# Ranking antibody Fv variants against a fungal cupin domain protein

The target was an (S)-ureidoglycine aminohydrolase cupin domain-containing protein from Cantharellales, possibly a single domain of it.

Target sequence: MRGGQLTISWLRITLIAIKLPVTNQINAGAQANFPLPNIGPGAALDDVFTSKDEDKPISGGLFTMVKADEPLVYTYGYHELKIILEGEIHLEDAAKPGEVIKAKAGDVLRIEKGTTVKFTSPTQGKGV

Starting Fv: VH: QVQLQESGPGLVKPSETLSLTCTVSGFSRGLFNVHWVRQAPGKGLEWLGVISKFRKPDYNTPFTSRLTISVDTSKNQFSLKLSSVTAADTAVYYCARELPQGFEHWGQGTLVTVSS VL: EIVLTQSPDFQSVTPKEKVTITCRASQSVLLSLHWYQQKPDQSPKLLIKHVSQLQSGIPSRFSGSGSGTDFTLTINSLEAEDAATYYCQQNYSTKSTFGQGTKLEIK

Structure prediction before any mutation:
């Protein structure tokens, strides 16, 4: 018995027959195509998905910046993790003026609840 | 456009509970907090409380024992309940939607009179 | 609690004059200070966000300045339609507060 050939073929047929639950969702192409309303100077943001957990909800969304004459200023009422997907986004804690974090594609950011952040970009940037 | 509409009884008896609903229509998904603000006749704006997108309320300190703010996200309805009211609670009550840059959208307000 | 104190409480002003309204915070609110206009029997309307950023649709005669604890709203050439009550507001804290208001009237 050629277990490798028969076993692999049987397992692959079984996996193909299994359908993912309909409760899982995708927004295909969201990075390029999800529409984002303007929320401030050079800035657009919206949530793509928000969980329905009442205790510990989580949101995932997209955030874009372009160069603008003034920063976007936001005070966080929650903790946030963000990854930069494209370009660069600069962050300055308003309580620590002059200490600018220059985040680029691939960087992961943590923003603590209670932080007032000034967001800018020298060019453009996108994050999640 | 995003619109907020307050509704509820215009007259409430002393010692009873004032109950209001704010319905948000138009574009209501995304980044927002909903605030309640009141204004007694001839007086300034008084912030009452907020409920965040994570459904956690925060209250103005004098109201913590009497005020409840809640949300039904499936209906885009926000509720305010103020217990044990007196004549001092007579005011126009507003709901307002906060974006990162301030309270951009306000309801038209609803007058609640506390009287026997 | 962050207390916002506006000055003056009331001002009677001639059209085309410059008007200055101040707001002083009891502690630093950094840039989280906003200005609203309210006309009689109307809801408040956002004028200026984050100290100096003019809201869309607001005339350029309105401007804001300041930082930290001391803030100013300026109307560079007052028009009759600017008769209203003006409020500053902070959302630096999750517990927001408003100033007591400044009423402007036209002479």
């Amino acid at each position: 018995m050629r277990g490798g050939q028969l076993t692999i073929s049987w397992l692959r047929i079984t996996l193909i027959a299994i359908k993912l639950p309909v409760t899982n969702q995708i927004n295909a192409g969201a990075q390029a195509n999800f529409p984002l309303p303007n929320i401030g100077p050079g800035a657009a943001l919206d949530d793509v998905f928000t969980s329905k957990d009442e205790d510990k909800p989580i949101s995932g969304g997209l955030f874009t910046m372009v160069k603008a004459d003034e920063p976007l200023v936001y005070t966080y009422g929650y903790h946030e993790l963000k990854i930069i997907l494209e370009g660069e986004i600069h962050l300055e804690d308003a309580a620590k003026p002059g200490e600018v974090i220059k985040a680029k594609a691939g960087d992961v950011l943590r923003i603590e609840k209670g932080t007032t952040v000034k967001f800018t970009s020298p060019t453009q940037g996108k994050g999640v | 456009q995003v619109q907020l509409q307050e509704s509820g009884p215009g007259l409430v008896k002393p010692s009873e509970t004032l109950s209001l609903t704010c319905t948000v229509s138009g574009f209501s998904r995304g980044l927002f907090n909903v605030h309640w603000v009141r204004q007694a006749p001839g007086k300034g704006l008084e912030w009452l409380g907020v409920i965040s997108k994570f459904r956690k309320p925060d209250y103005n300190t004098p109201f913590t024992s009497r005020l409840t703010i809640s949300v039904d996200t499936s209906k885009n309805q926000f509720s305010l309940k103020l217990s044990s009211v007196t004549a001092a609670d007579t005011a126009v009550y507003y709901c307002a939607r906060e974006l990162p840059q301030g309270f951009e959208h306000w309801g038209q307000g609803t007058l609640v009179t506390v009287s026997s | 609690e962050i207390v916002l104190t506006q000055s003056p409480d009331f001002q009677s002003v001639t059209p085309k004059e410059k008007v200055t309204i101040t707001c002083r915070a009891s502690q630093s609110v950094l840039l989280s200070l906003h200005w609203y206009q309210q006309k009689p029997d109307q809801s408040p309307k956002l004028l200026i966000k984050h100290v100096s950023q003019l809201q869309s649709g607001i005339p350029s005669r309105f401007s804001g300045s300041g930082s930290g604890t001391d803030f100013t709203l300026t109307i560079n050439s007052l028009e009759a339609e600017d008769a209203a009550t003006y409020y500053c507001q902070q959302n630096y804290s999750t517990k927001s507060t408003f100033g007591q208001g400044t009423k402007l009237e036209i002479k």

HC and LC mark the antibody's heavy and light chains, each numbered sequentially. Every effect reported here rests on how a predicted interface was rated, so structures and outcomes alike were computed, not measured.

The site included an acidic strand at target D46 and D47, a strand running from V73 to T75, and loops carrying I39 and P57. HC CDR1 and CDR2 faced the acidic side, while the LC lay around target V73. HC CDR3 reached target I39 and Y74.

## Design 1: HC R29->N/L31->Y/K53->H

HC R29 and K53 formed salt bridges with target D46 and D47, respectively, while HC L31 only grazed that area. Think of this triple replacement as a predicted downgrade to binding. The variant could not be placed reliably. Losing positive charge beside the aspartates was a plausible cause, though the replacements were not separated.

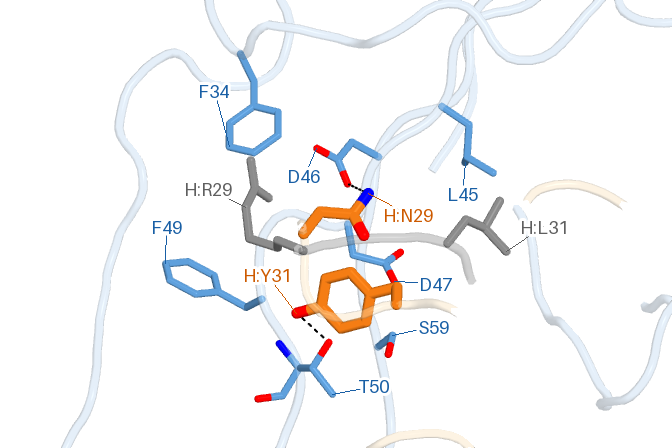
HC L31->Y/R29->N near target L45, D46 and D47, with old side chains gray, new ones orange and target residues blue. In every panel, a dashed line is a polar contact in that particular model; the text goes by what most predictions agree on, which may be fewer bonds.

## Design 2: LC H50->W

LC H50 rested against target V73 and hydrogen-bonded to its backbone. The tryptophan variant was modelled as binding less tightly than the incumbent. No dependable pose emerged, but the larger ring may have been unable to keep the same bonding geometry.

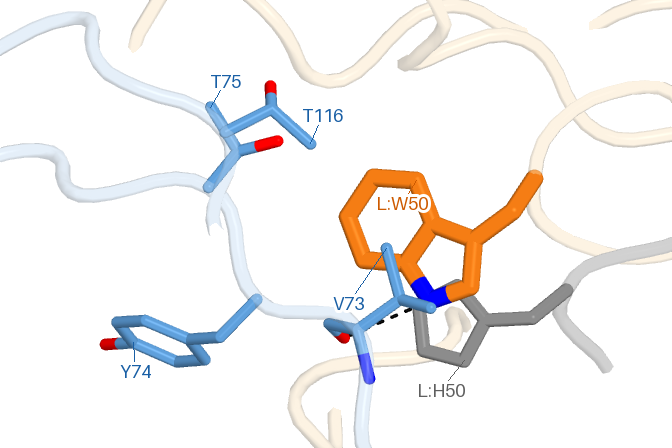
LC H50->W beside target V73, Y74 and T75.

## Design 3: HC R55->G

HC R55 made only glancing contact with target P57. It would seem that glycine left predicted affinity lower. The binding arrangement was uncertain, and so faint an original contact did not explain the loss.

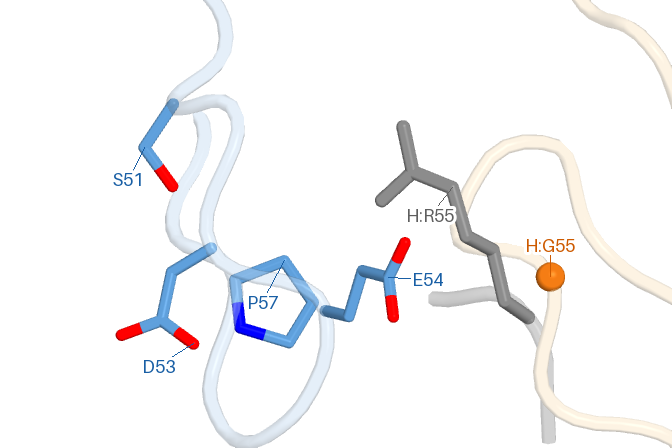
HC R55->G near target S51, D53, E54 and P57.

## Design 4: LC L31->F

LC L31 nestled against target V73 and K118. Under LC L31->F, computed affinity went down. There was no trustworthy pose to inspect, though a rigid aromatic ring might have fitted this spot less well than leucine.

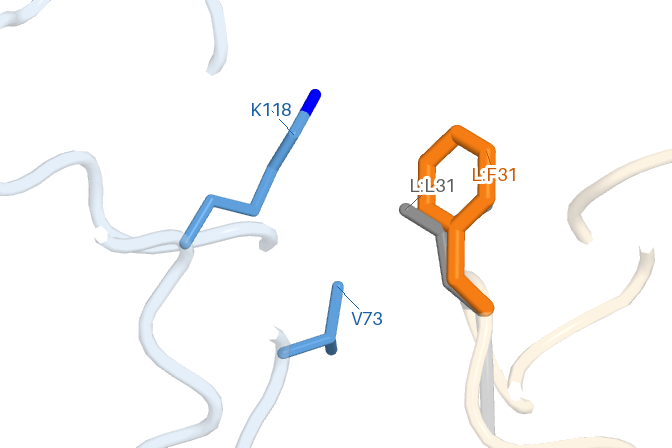
LC L31->F overlaid on the earlier pose, with target V73 and K118.

## Design 5: HC F54->I

The ring of HC F54 lay against target P57. In our computational screen, isoleucine was predicted to weaken binding. The complex had no well-defined arrangement. Aromatic faces pair well with proline rings, which suggested that hydrophobicity alone was insufficient here.

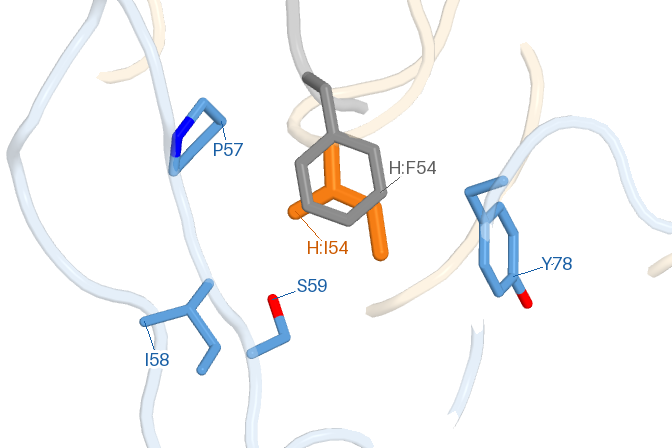
HC F54->I near target P57, I58, S59 and Y78.

## Design 6: HC K53->N

This replacement acted alone on the lysine that paired with target D47. Think of it as a downgrade to modelled binding. The new contacts were unresolved, but neutral asparagine cannot form a salt bridge, which probably accounted for the drop.

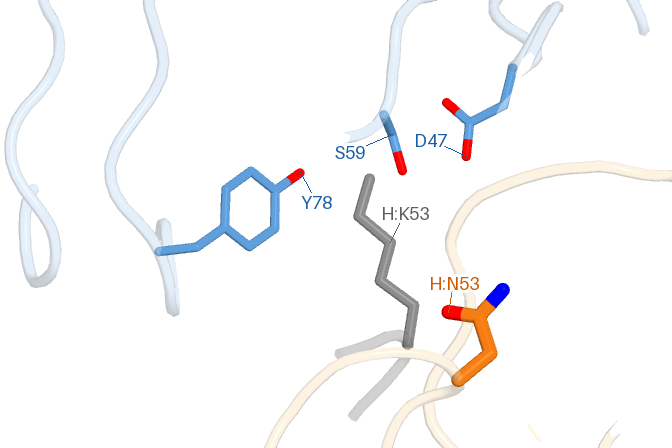
HC K53->N overlaid on the earlier pose, with target D47, S59 and Y78.

## Design 7: LC L31->H/S32->T/H50->Q

LC L31 and H50 both touched target V73, and LC S32 hydrogen-bonded to target T75. The resulting complex was predicted to be less tight than the incumbent's. With simultaneous changes and no reliable placement, the loss could not be assigned to any one residue.

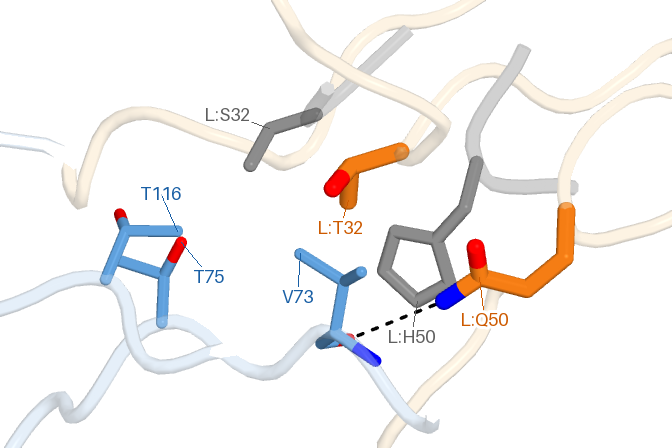
LC S32->T/H50->Q beside target V73, T75 and T116.

## Design 8: HC R29->Y/R55->E/Q101->D

HC R29 paired with target D46, HC R55 skimmed target P57, and HC Q101 hydrogen-bonded to the backbone of target I39. Together, the replacements appeared to leave computed affinity lower. The pose was doubtful, but shifting the binder toward negative charge likely suited this acidic site poorly.

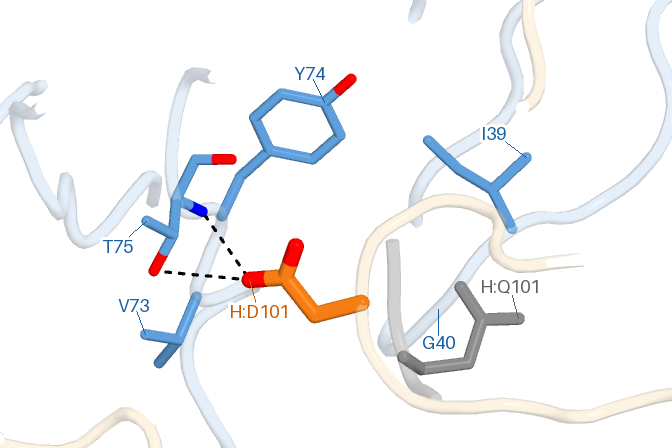
HC Q101->D near target I39, V73, Y74 and T75.

## Design 9: HC G30->L

HC G30, with no side chain, scarcely reached target D46. Under HC G30->L, predicted affinity went up, and this design became the incumbent.

Leucine settled against target L45 and D46, and its backbone hydrogen-bonded to D46. HC F32 also gained contact with target L45, and HC F54 with target I58. Filling the space probably seated the neighboring loops more closely.

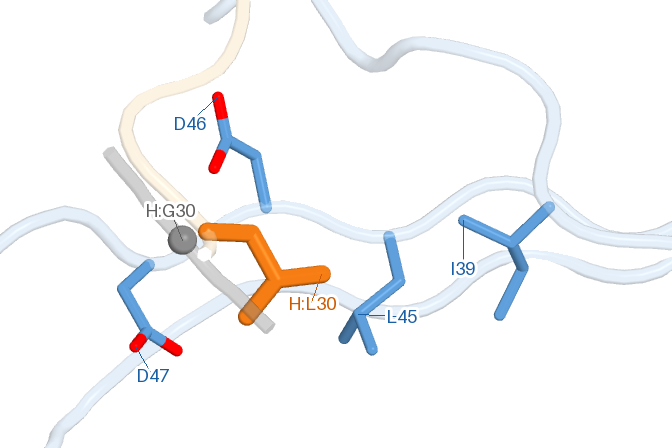
HC G30->L beside target L45, D46 and D47.

## Design 10: HC R29->Y/HC L30->G/LC Q53->K

In the incumbent, HC R29 only brushed the acidic strand, HC L30 engaged target L45 and D46, and LC Q53 hydrogen-bonded to the backbone of target P71. Our screen predicted that this combination would weaken binding greatly. No credible pose remained. Undoing the leucine probably contributed, although the other replacements may have too.

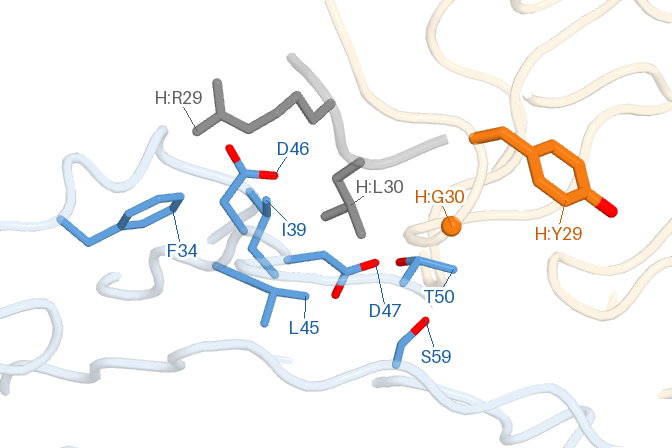
HC L30->G/R29->Y overlaid on the earlier pose, with target F34, L45, D46 and D47.

## Design 11: HC Q101->W

HC Q101 now hydrogen-bonded to the backbone of target V73. Think of tryptophan here as an expected downgrade to binding.

The ring lay against target I39 and Y74, and the pose shifted. LC S32 gained a hydrogen bond to target T116, but the HC K53 salt bridge, the HC L30 backbone bond and HC F32's contact with target L45 disappeared. Accommodating the bulk apparently cost more than it returned.

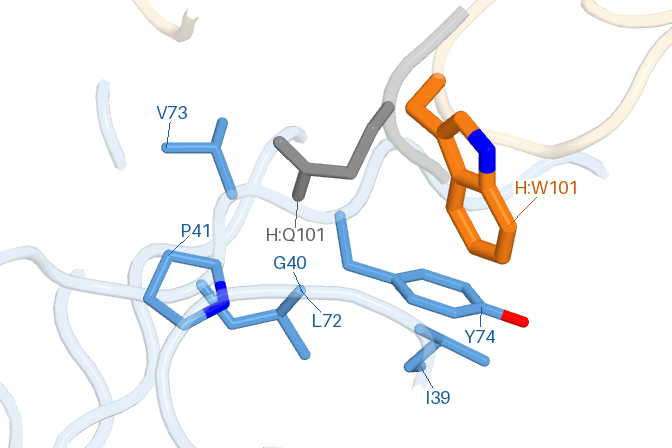
HC Q101->W near target I39, V73 and Y74.

## Design 12: HC F32->L/HC Q101->N/LC S32->M

HC F32 touched target L45 and Y74, HC Q101 bonded to the target V73 backbone, and LC S32 bonded to target T75. This variant was modelled as binding about as tightly as the incumbent, which stayed in place.

HC L32 had no consistent contact. HC N101 met target Y74 and hydrogen-bonded to the T75 backbone, while LC M32 leaned on target T75 and T116. Gains and losses may have cancelled.

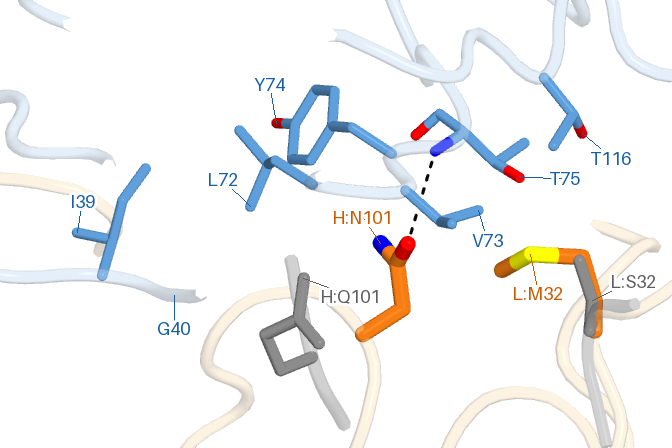
HC Q101->N/LC S32->M around target Y74, T75 and T116.

## Design 13: HC L30->R

HC L30 covered target L45 and D46, with its backbone bonded to D46. It would seem that arginine left predicted affinity much higher, making this the incumbent.

Arginine kept those interactions and added a salt bridge to target D47 and a hydrogen bond to target Y78. Its aliphatic stem probably did leucine's job while its charged tip reached further. Elsewhere, HC Q101 bonded to the target T75 backbone, HC F32 traded target L45 for I39, and HC F54 lost contact with target Y78.

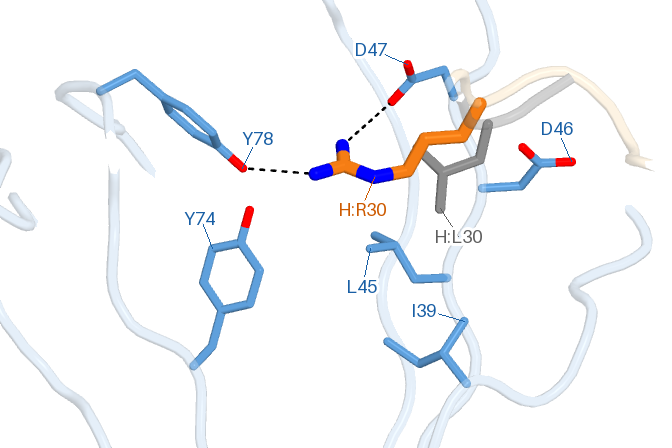
HC L30->R beside target L45, D46, D47 and Y78.

## Design 14: HC R30->G/L99->I/Q101->N

HC R30 held that network, HC L99 touched target I39, and HC Q101 lay along target Y74 and T75, bonded to the latter's backbone. Under these replacements, computed affinity went up, and all three were carried forward.

HC G30 hardly touched the aspartates, HC I99 stayed on target I39, and HC N101 kept the backbone bond. HC F54 regained target Y78, while LC S32 lost its bond to target T75. The contacts did not readily explain the gain. A better CDR3 fit may have outweighed the missing arginine, but no replacement was isolated.

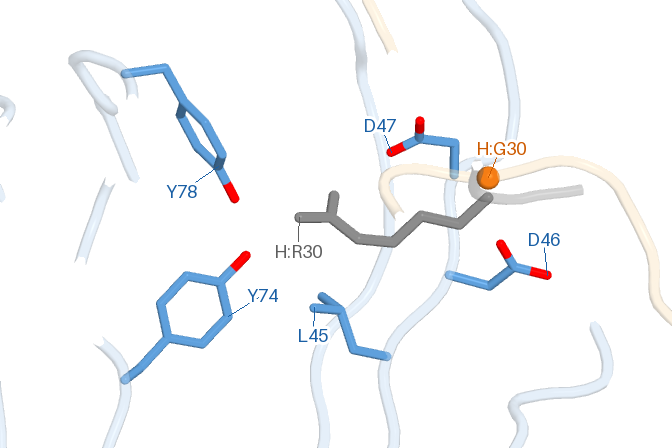
HC R30->G near target L45, D46, D47 and Y78.

## Design 15: HC N101->I

HC N101 sat against target T75 and hydrogen-bonded to its backbone. In our screen, isoleucine was predicted to weaken binding sharply.

It touched target Y74 instead. HC F32 and I99 lost target I39 as HC P100 picked it up. LC L31 traded target K118 for P71, and LC L30 met target V73. As with tryptophan, the likely problem was losing an amide suited to the strand's backbone.

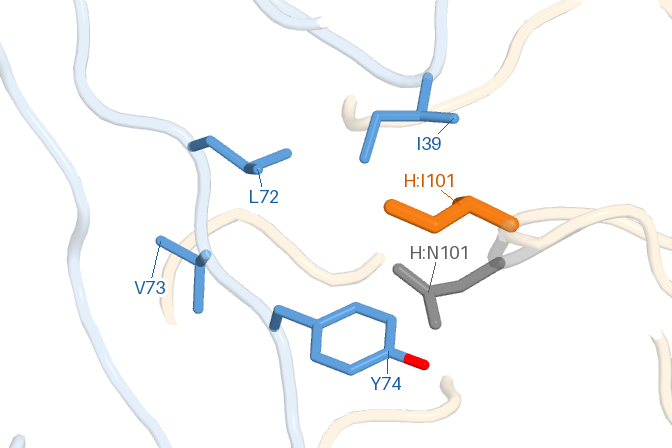
HC N101->I near target I39, V73 and Y74, with the old binder overlaid on the new pose.

## Design 16: HC F54->P

HC F54 spread across target P57, I58, S59 and Y78. The proline variant was expected to bind less tightly than the incumbent. Proline reached only target T50 and P57, presumably being too small to cover the patch. Together with the isoleucine result, this pointed to a preference for a broad aromatic face.

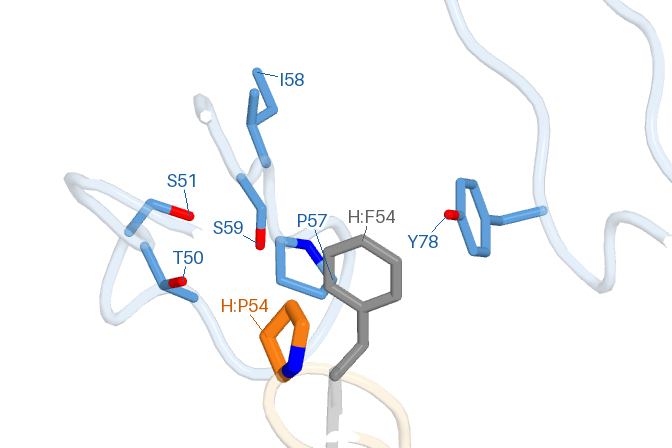
HC F54->P beside target T50, P57, I58, S59 and Y78.

## Design 17: LC L30->K

LC L30 made light contact with target A94, A95 and T116. Lysine seemed to leave modelled affinity lower. It merely grazed target G114 and T116, while LC L31 exchanged target K118 for T116. The added charge found no partner and may have unsettled its neighbor.

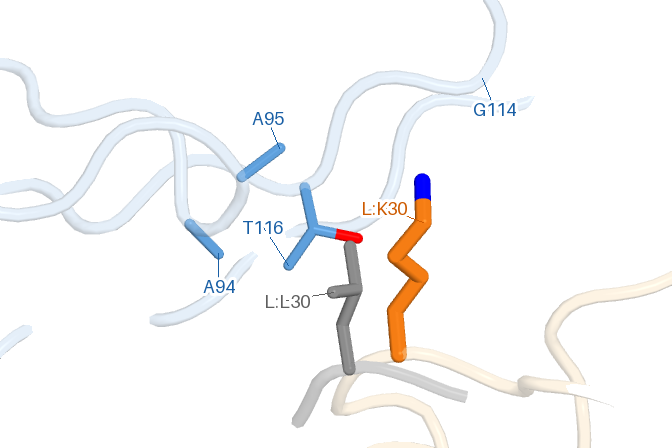
LC L30->K near target A94, A95, G114 and T116.

## The best design and what the target favored

Design 14 ranked highest, with far better predicted binding than the start and a confidently modelled interface. HC position 30 had returned to glycine, so the net change was just HC L99->I/Q101->N.

Final Fv: VH: QVQLQESGPGLVKPSETLSLTCTVSGFSRGLFNVHWVRQAPGKGLEWLGVISKFRKPDYNTPFTSRLTISVDTSKNQFSLKLSSVTAADTAVYYCAREIPNGFEHWGQGTLVTVSS VL: EIVLTQSPDFQSVTPKEKVTITCRASQSVLLSLHWYQQKPDQSPKLLIKHVSQLQSGIPSRFSGSGSGTDFTLTINSLEAEDAATYYCQQNYSTKSTFGQGTKLEIK

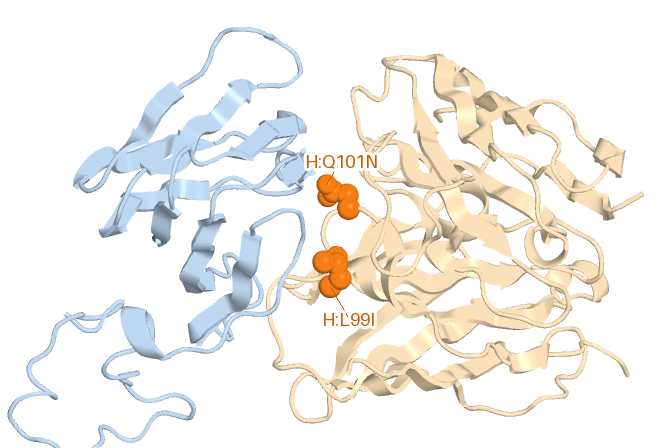
The final complex, with the target pale blue, the binder pale orange and the side chains of HC L99->I/Q101->N as orange spheres.

In HC CDR3, the predictions favored an amide at position 101 bonded to the target T75 backbone, with nonpolar HC I99 and P100 against target I39 and Y74. Asparagine did best there, though only as part of a combination.

On the acidic side, they favored a positive HC K53 against target D47 and an aromatic HC F54 across target P57 and Y78. HC R55 was also worth keeping, and in the final model it hydrogen-bonded to the backbone of target S51 through D53. At HC position 30, single replacements ranked arginine over leucine over glycine, yet the best design managed without a side chain there.

On the LC, the predictions favored keeping leucines at 30 and 31, with L31 and H50 against target V73. They disfavored bulkier rings at those two contact positions, hydrophobic residues at HC 101, smaller nonaromatic ones at HC 54, and removing positive charge from HC CDR2.